# Shaping a minibinder for a DUF3846 domain-containing protein

The target is a DUF3846 domain-containing protein from Micrococcales.

Target sequence: MKLMGIRATADGRADGVVVNVGTSVLAGLQAQIGCGVVDVVRLPNGIEAWVDDNGAYTAEVNPAATVAAVVLGRSRTADPLYGPVLFLSADRAGDVRSLSPDQYKAVTAAFEQAHAALERAEALSAALHQ

Starting binder sequence: SFTEEQKQEIVDTLKAVTKDVPQTLAVFAADNPSGDIDKILIDALEAYAPPEEAEKYKRILENN

In silico complex, binder last:
């Protein structure tokens, strides 16, 4: 079985991906994120952001995914997201599912907004780097 | 609008109370996509700085 999601890397890319869950959902998540222990950040409207549970110690900040998660409804003061981030959906039972078309559009739009916000913040930070 | 000196004062305050000022500003810029920098700076101060510090700059902005 395959799930359709969006995978964001710390370099700022966010691409549609197919997650192969033929052996297990957990194994599919681990393969996409590249870690042994995963964690979930639950967002409004059934969207979930899957991350390395140890990412704060093992990976770099993912700036675009951090801002995109806030656009999607995460707290503005929440900790950053680290490393690769895999966006998927969950049903009412909590089972992982493909992003719906509306969820896919929302995540894509959130990344467009995140990139614009990061460009503006970089312009401001150019005056800060003394 | 804030002067350049006032913007620098706000940024210096944010450096003292946040871990990563550019990342913090990007988060607040996403809430204000039309690009009002004065609002972005005030919102970040209100979230992280002591209330009296944020109120000082809010009054300055209202009087400009």
């Amino acid at each position: 079985m395959k799930l359709m999601g969006i995978r964001a890397t710390a370099d700022g890319r966010a691409d549609g991906v197919v997650v192969n869950v033929g052996t297990s959902v957990l194994a599919g998540l681990q393969a996409q994120i590249g870690c042994g222990v995963v964690d979930v950040v639950r967002l409004p409207n059934g969207i979930e952001a899957w991350v390395d549970d140890n990412g704060a110690y093992t990976a770099e900040v993912n700036p675009a995914a951090t801002v995109a998660a806030v656009v999607l409804g995460r707290s503005r003061t929440a900790d950053p997201l680290y490393g690769p981030v895999l966006f998927l959906s969950a049903d009412r039972a909590g089972d992982v599912r493909s992003l719906s078309p509306d969820q896919y559009k929302a995540v894509t739009a959130a990344f467009e907004q995140a990139h614009a916000a990061l460009e503006r913040a970089e312009a401001l930070s150019a005056a800060l780097h003394q | 609008s804030f002067t350049e000196e006032q913007k620098q004062e706000i940024v210096d305050t944010l450096k003292a109370v946040t871990k990563d000022v550019p990342q913090t500003l990007a988060v607040f810029a996403a809430d204000n996509p039309s690009g009002d920098i004065d609002k972005i700076l005030i919102d970040a101060l209100e979230a992280y700085a002591p209330p009296e510090e944020a109120e000082k700059y809010k009054r300055i902005l209202e009087n400009n």

All structures and effects described here are computed predictions, and none has been checked by experiment.

## The start of helix 2 and its surroundings

Step 1 makes the binder substitution V21F. Modelled in complex with the target, the variant appears to bind far more strongly than the starting design. Neither valine nor phenylalanine holds a steady target contact at this position in helix 2, so direct packing does not explain the gain. Elsewhere, binder Q8 and K15 acquire hydrogen bonds to target Q130, and binder K19 meets target D79. The larger ring may act indirectly, by adjusting how the binder's helices sit. This variant becomes the incumbent, the design on which further substitutions are made.

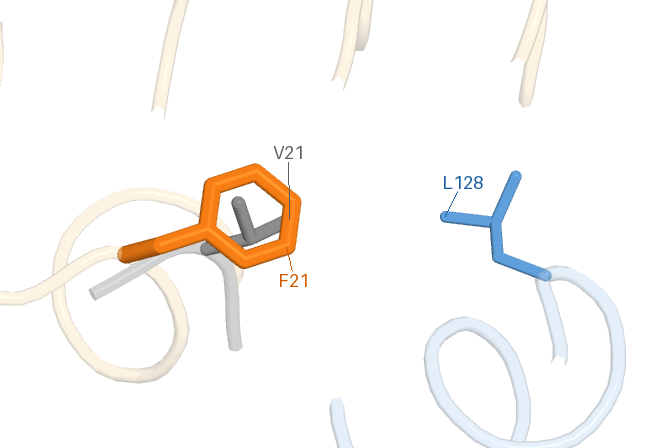
V21F, with the old side chain in gray, the new one in orange and target L128 in blue. In every panel, a dashed line is a polar contact in that particular model; the text goes by what most predictions agree on, which may be fewer bonds.

Step 2 assesses L25A with N32H, and the pair is predicted to underperform the incumbent. In helix 2, binder L25 rests against target S125, whereas alanine only grazes target A121 and L124. In the following loop, histidine loses the backbone hydrogen bond from binder N32 to target R120. Either loss could matter, and neither substitution is kept.

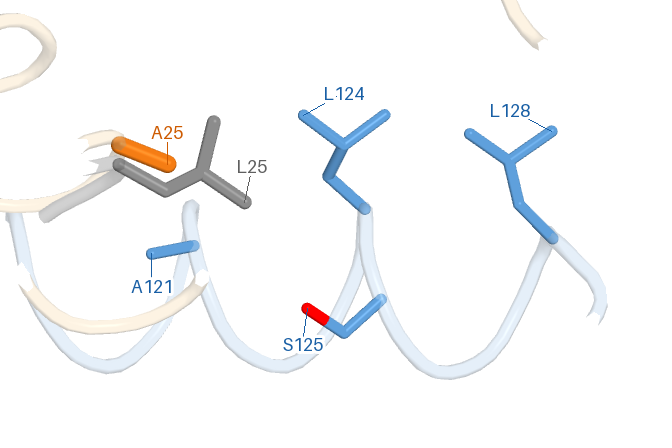
L25A beside target A121, L124, S125 and L128.

Step 3 combines L25I with I37V, and computed binding falls sharply. Isoleucine, which branches closer to the backbone than leucine, contacts target A121 instead of S125. In helix 3, the shorter valine keeps target L124 but no longer reaches target L128. Even conservative exchanges can alter a hydrophobic fit, although this pair does not reveal which is responsible. The incumbent stands.

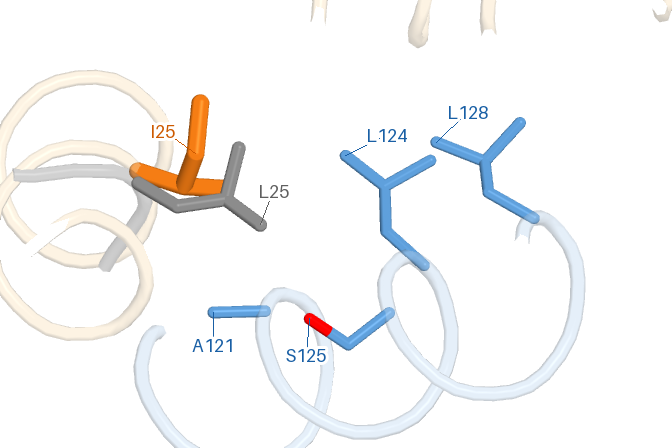
L25I with target A121, L124, S125 and L128.

Step 4 swaps Q23L into the incumbent and boosts predicted binding. Binder Q23 lies against target P63 and T66 and hydrogen bonds to the backbone of that proline. Leucine gives up the bond, retains both packing partners and adds target P80. A patch lined by prolines is largely nonpolar, so hydrophobic coverage plausibly outweighs the polar bond. Q23L is carried forward with V21F.

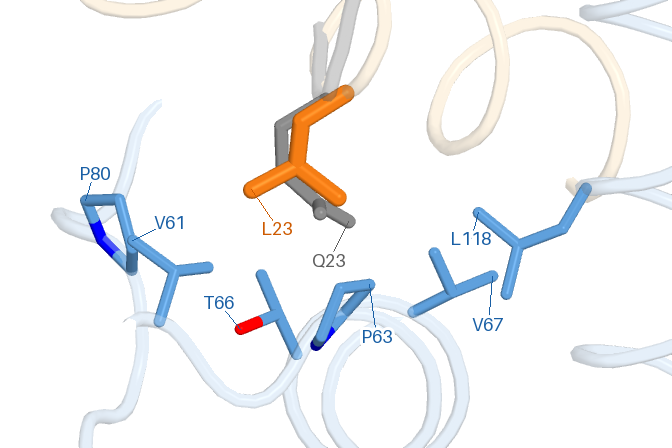
Q23L among target V61, P63, T66, V67, P80 and L118.

Step 5 introduces P22L, and the modelled variant seems to bind about as well as the incumbent. Binder P22 only brushes target A121, while leucine settles against target A121 and E122. The added contact brings no evident benefit, and proline stays.

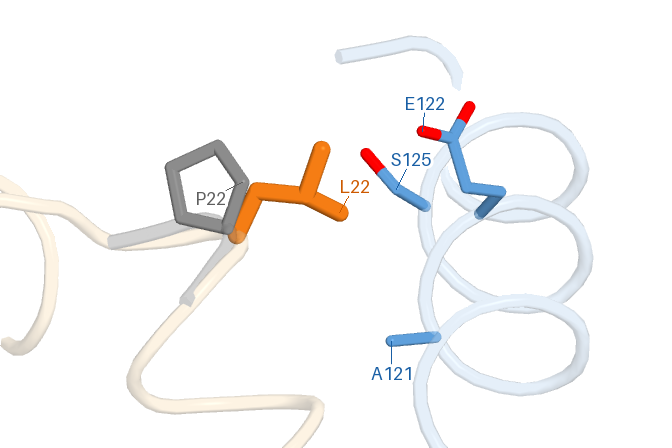
P22L beside target A121, E122 and S125.

Step 6 assesses P22L together with I37V, and the binder is expected to perform like the incumbent. Leucine again meets target A121 and E122, and either side chain at binder position 37 contacts target L124. The tolerance of valine here points to L25I as the likelier cause of the drop in step 3. That inference is tentative, because binder I37 also reaches target L128 in that earlier background. Neither substitution is adopted.

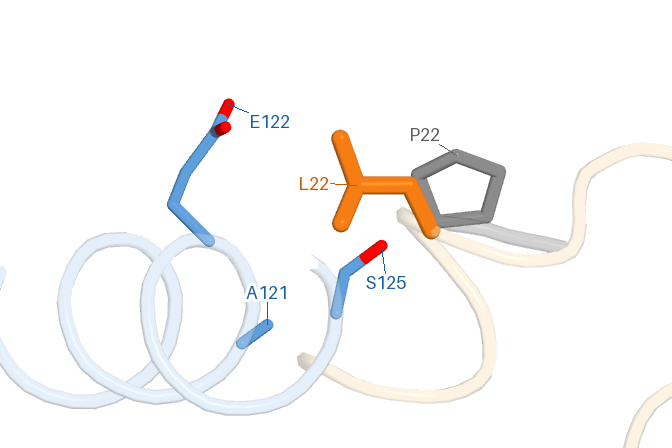
P22L in the paired variant, with target A121, E122 and S125.

Step 7 pairs the reversal L23Q with G35D, and predicted binding goes down. Glutamine recovers its bond to the backbone of target P63 but loses target P80. In the binder's loop, aspartate replaces glycine's backbone hydrogen bond to target R120 with packing and a salt bridge to the same residue. Given step 4, the reversal could account for the decline, and the new charge pair does not rescue it. The incumbent keeps L23 and G35.

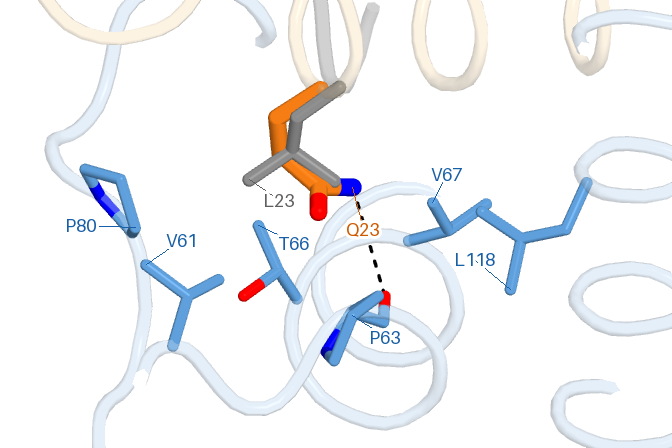
L23Q among target V61, P63, T66, V67, P80 and L118.

## The surface around target R76

Step 8 places F28M and D31Q in the incumbent, which improves computed binding. At binder position 28, flexible methionine lies against target R76, as phenylalanine does. A turn further along helix 2, glutamine gives up aspartate's salt bridge to target R76, but still contacts that arginine and also reaches target V70. A longer, neutral side chain may suit this boundary between charged and nonpolar surface.

Binder V11 and I37 also gain contact with target L128, and binder I40 with target L124. The credit cannot be divided between the substitutions, and both join the incumbent.

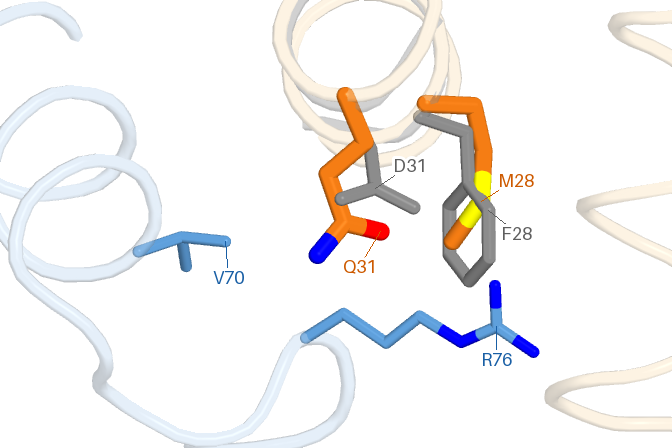
D31Q and F28M with target V70 and R76.

Step 9 makes D43N and Y48L in helix 3, giving what appears in the model to be a weaker binder. Position 43 has only marginal contact with target R76 in either form. Binder Y48 rests on target T77, which the shorter leucine scarcely reaches. The salt bridge from binder K19 to target D79 also disappears, as does the backbone bond from binder N32 to target R120. Loss of the aromatic ring is a plausible cause, though it is not isolated. Both substitutions are dropped.

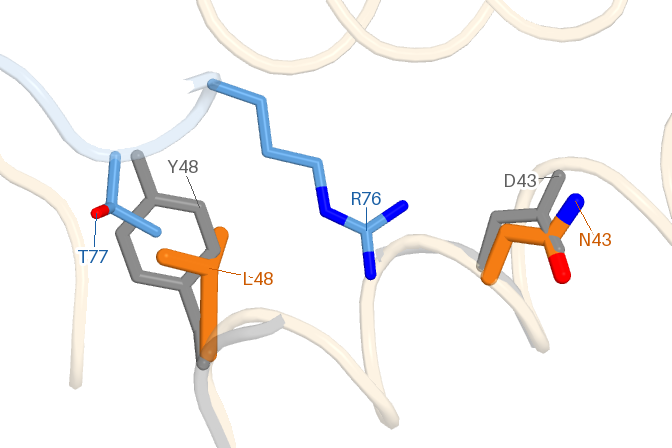
Y48L and D43N with target R76 and T77.

Step 10 assesses Q31R with E46L, and the binder is predicted to fall far short of the incumbent. Arginine preserves the contacts with target V70 and R76 but brings its own positive charge close to the latter. Binder position 46, in helix 3, only skims target R76 before and after. Charge repulsion is the more natural explanation, although E46L may contribute. Neither is retained.

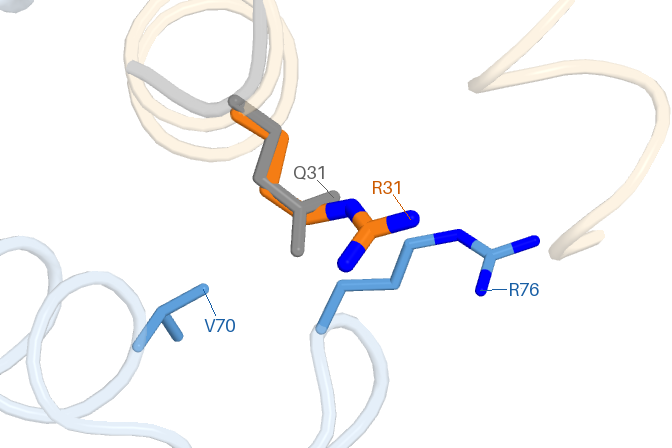
Q31R beside target V70 and R76.

## Contacts with target Q130, R120 and R76

Step 11 makes K15A in helix 1, and modelled binding declines. Binder K15 donates a hydrogen bond to Q130 at the end of the target chain, whereas alanine has no lasting target contact. The lysine's reach and polar tip thus appear useful, and it stays.

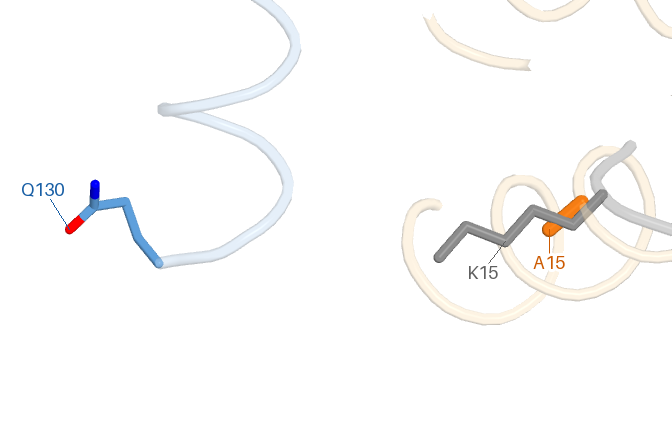
K15A with target Q130.

Step 12 swaps S34A into the incumbent and leaves predicted binding essentially unaltered. Serine and alanine both make only glancing contact with target R120 from the binder's loop, suggesting that the hydroxyl matters little. Binder Q8 gains a hydrogen bond to target Q130 without apparent benefit. The incumbent is unchanged.

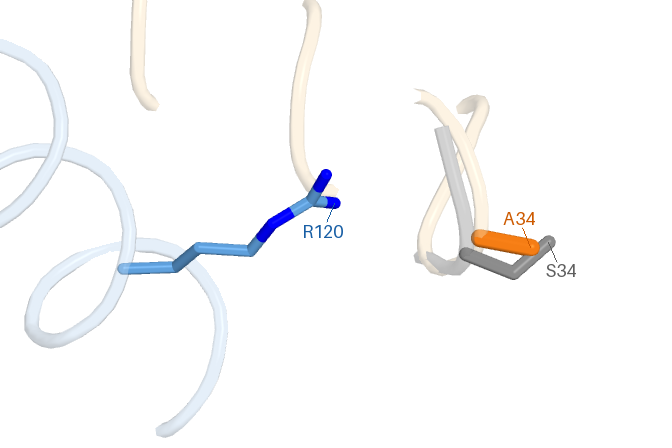
S34A beside target R120.

Step 13 introduces Q31A, and in the modelled complex the variant seems to bind more weakly. Alanine loses target V70 and hardly reaches target R76. Helix 3 also loses the contacts of binder I40 with target L124 and binder A47 with target R76. This single substitution supports a role for side-chain length at position 31, while the aspartate and arginine variants hint that neutrality helps too. Glutamine remains.

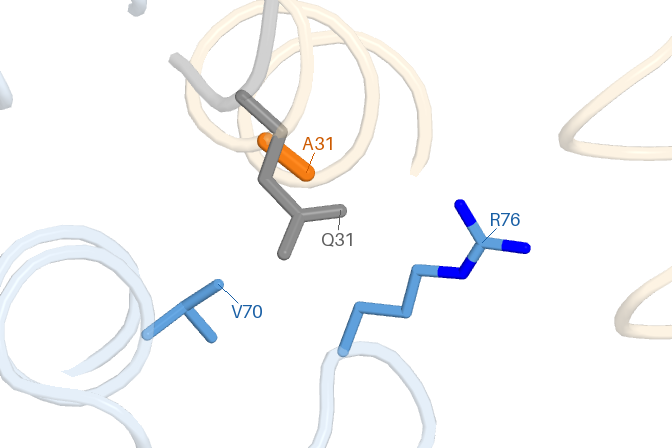
Q31A with target V70 and R76.

Step 14 assesses K15R, which is expected to underperform the incumbent. Arginine conserves the positive charge, yet loses the hydrogen bond to target Q130 and finds no stable replacement. Together with K15A, this suggests that the placement of lysine's amino group counts for more than charge alone. Lysine is again retained.

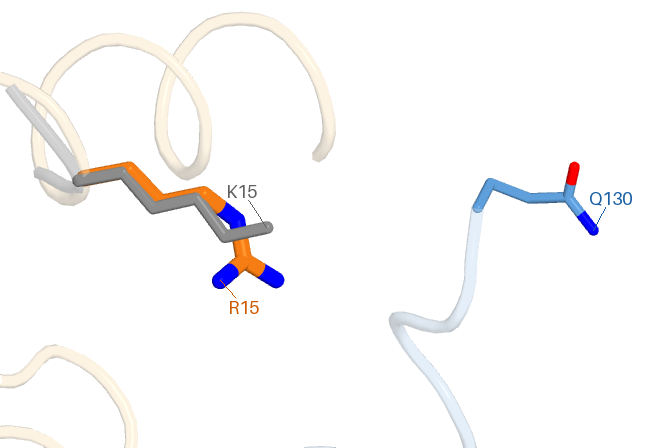
K15R with target Q130.

## The end of helix 2 and the adjoining loop

Step 15 combines E4L with A30L, and computed binding drops steeply. In helix 1, binder E4 lightly touches target A127 and H129, and leucine makes no steady contact. At binder position 30, alanine grazes target V67, V71 and A117, while leucine presses against target V67, V70 and V71. Meanwhile, binder Q31 loses target V70, and binder P33 loses its backbone bond to target R120. The added bulk may displace its neighbours, although an effect of E4L cannot be excluded. Both are discarded.

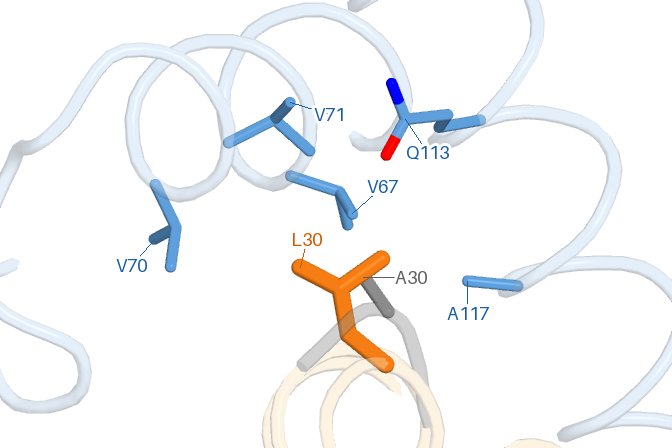
A30L among target V67, V70, V71, Q113 and A117.

Step 16 places A29L in the incumbent and severely impairs predicted binding. Binder A29 makes faint contact with target A117 and R120, whereas leucine packs against target R120, A121 and L124. Some contacts form elsewhere, but binder N32 loses its backbone bond to target R120, binder I40 leaves target L124, and the salt bridge from binder K19 to target D79 breaks. A small residue here probably lets the surrounding interface seat properly, so alanine stays.

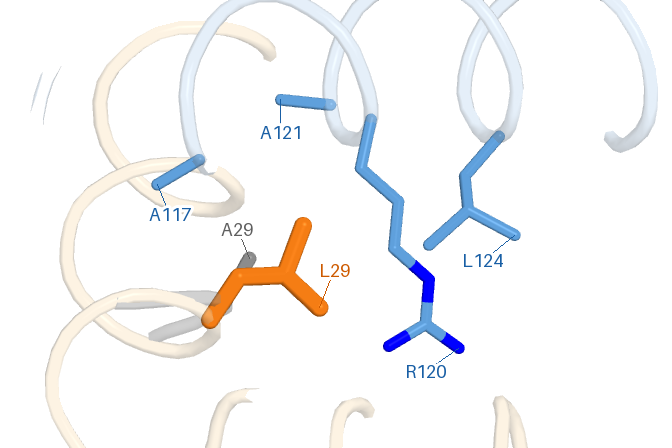
A29L among target A117, R120, A121 and L124.

Step 17 makes N32E, and the modelled variant is seemingly a weaker binder. Glutamate keeps this loop position's backbone hydrogen bond to target R120 but forms no salt bridge with it. Binder P33 loses its own backbone bond to that arginine, and binder I40 loses target L124. The contacts at position 32 do not explain the decline, which may reflect a shift in the loop. The substitution is not kept.

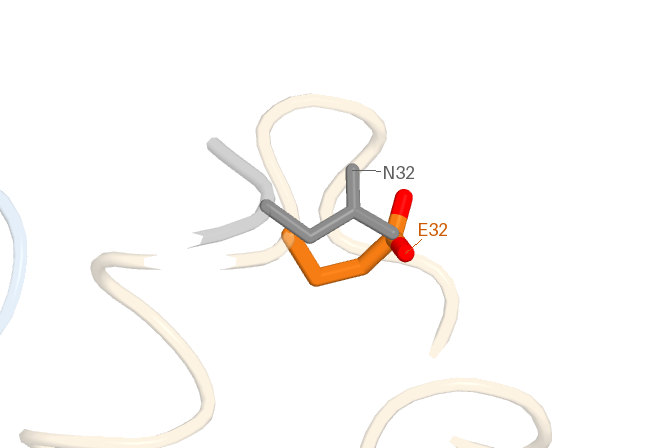
N32E, with no target residue near enough to be drawn.

## The interface as a whole

The best design overall is the incumbent from step 8, carrying V21F, Q23L, F28M and D31Q. It is predicted to bind far better than the starting design, and its interface is modelled with confidence.

Final binder sequence: SFTEEQKQEIVDTLKAVTKDFPLTLAVMAAQNPSGDIDKILIDALEAYAPPEEAEKYKRILENN

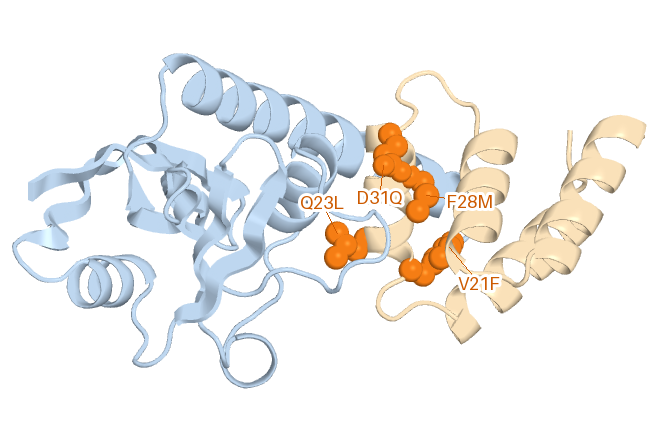
The final complex, with the target in pale blue, the binder in pale orange and the side chains that differ from the start as orange spheres.

The predictions favor a largely nonpolar face on binder helix 2. Leucine at position 23 covers target P63, T66 and P80, binder A26 meets target L118, and binder V27 meets target V70 and R76. Position 31 suits a long, neutral side chain, here glutamine, accompanied by methionine at 28. Phenylalanine at 21 is strongly favored despite having no steady target contact.

Around this helix, the models favor binder K15 for its hydrogen bond to target Q130, and retain a salt bridge from binder K19 to target D79. The backbone of binder N32, P33 and G35 holds target R120. Hydrophobic binder V11, I37, I40 and L41 cover target L124 and L128 between them, and binder Y48 rests on target T77.

The predictions disfavor bulk at binder position 29, alanine at 31, glutamate at 32, and alanine or arginine at 15. Less certainly, because the evidence comes from paired substitutions, they also argue against bulk at 30, positive charge at 31, and replacing binder L25 or Y48.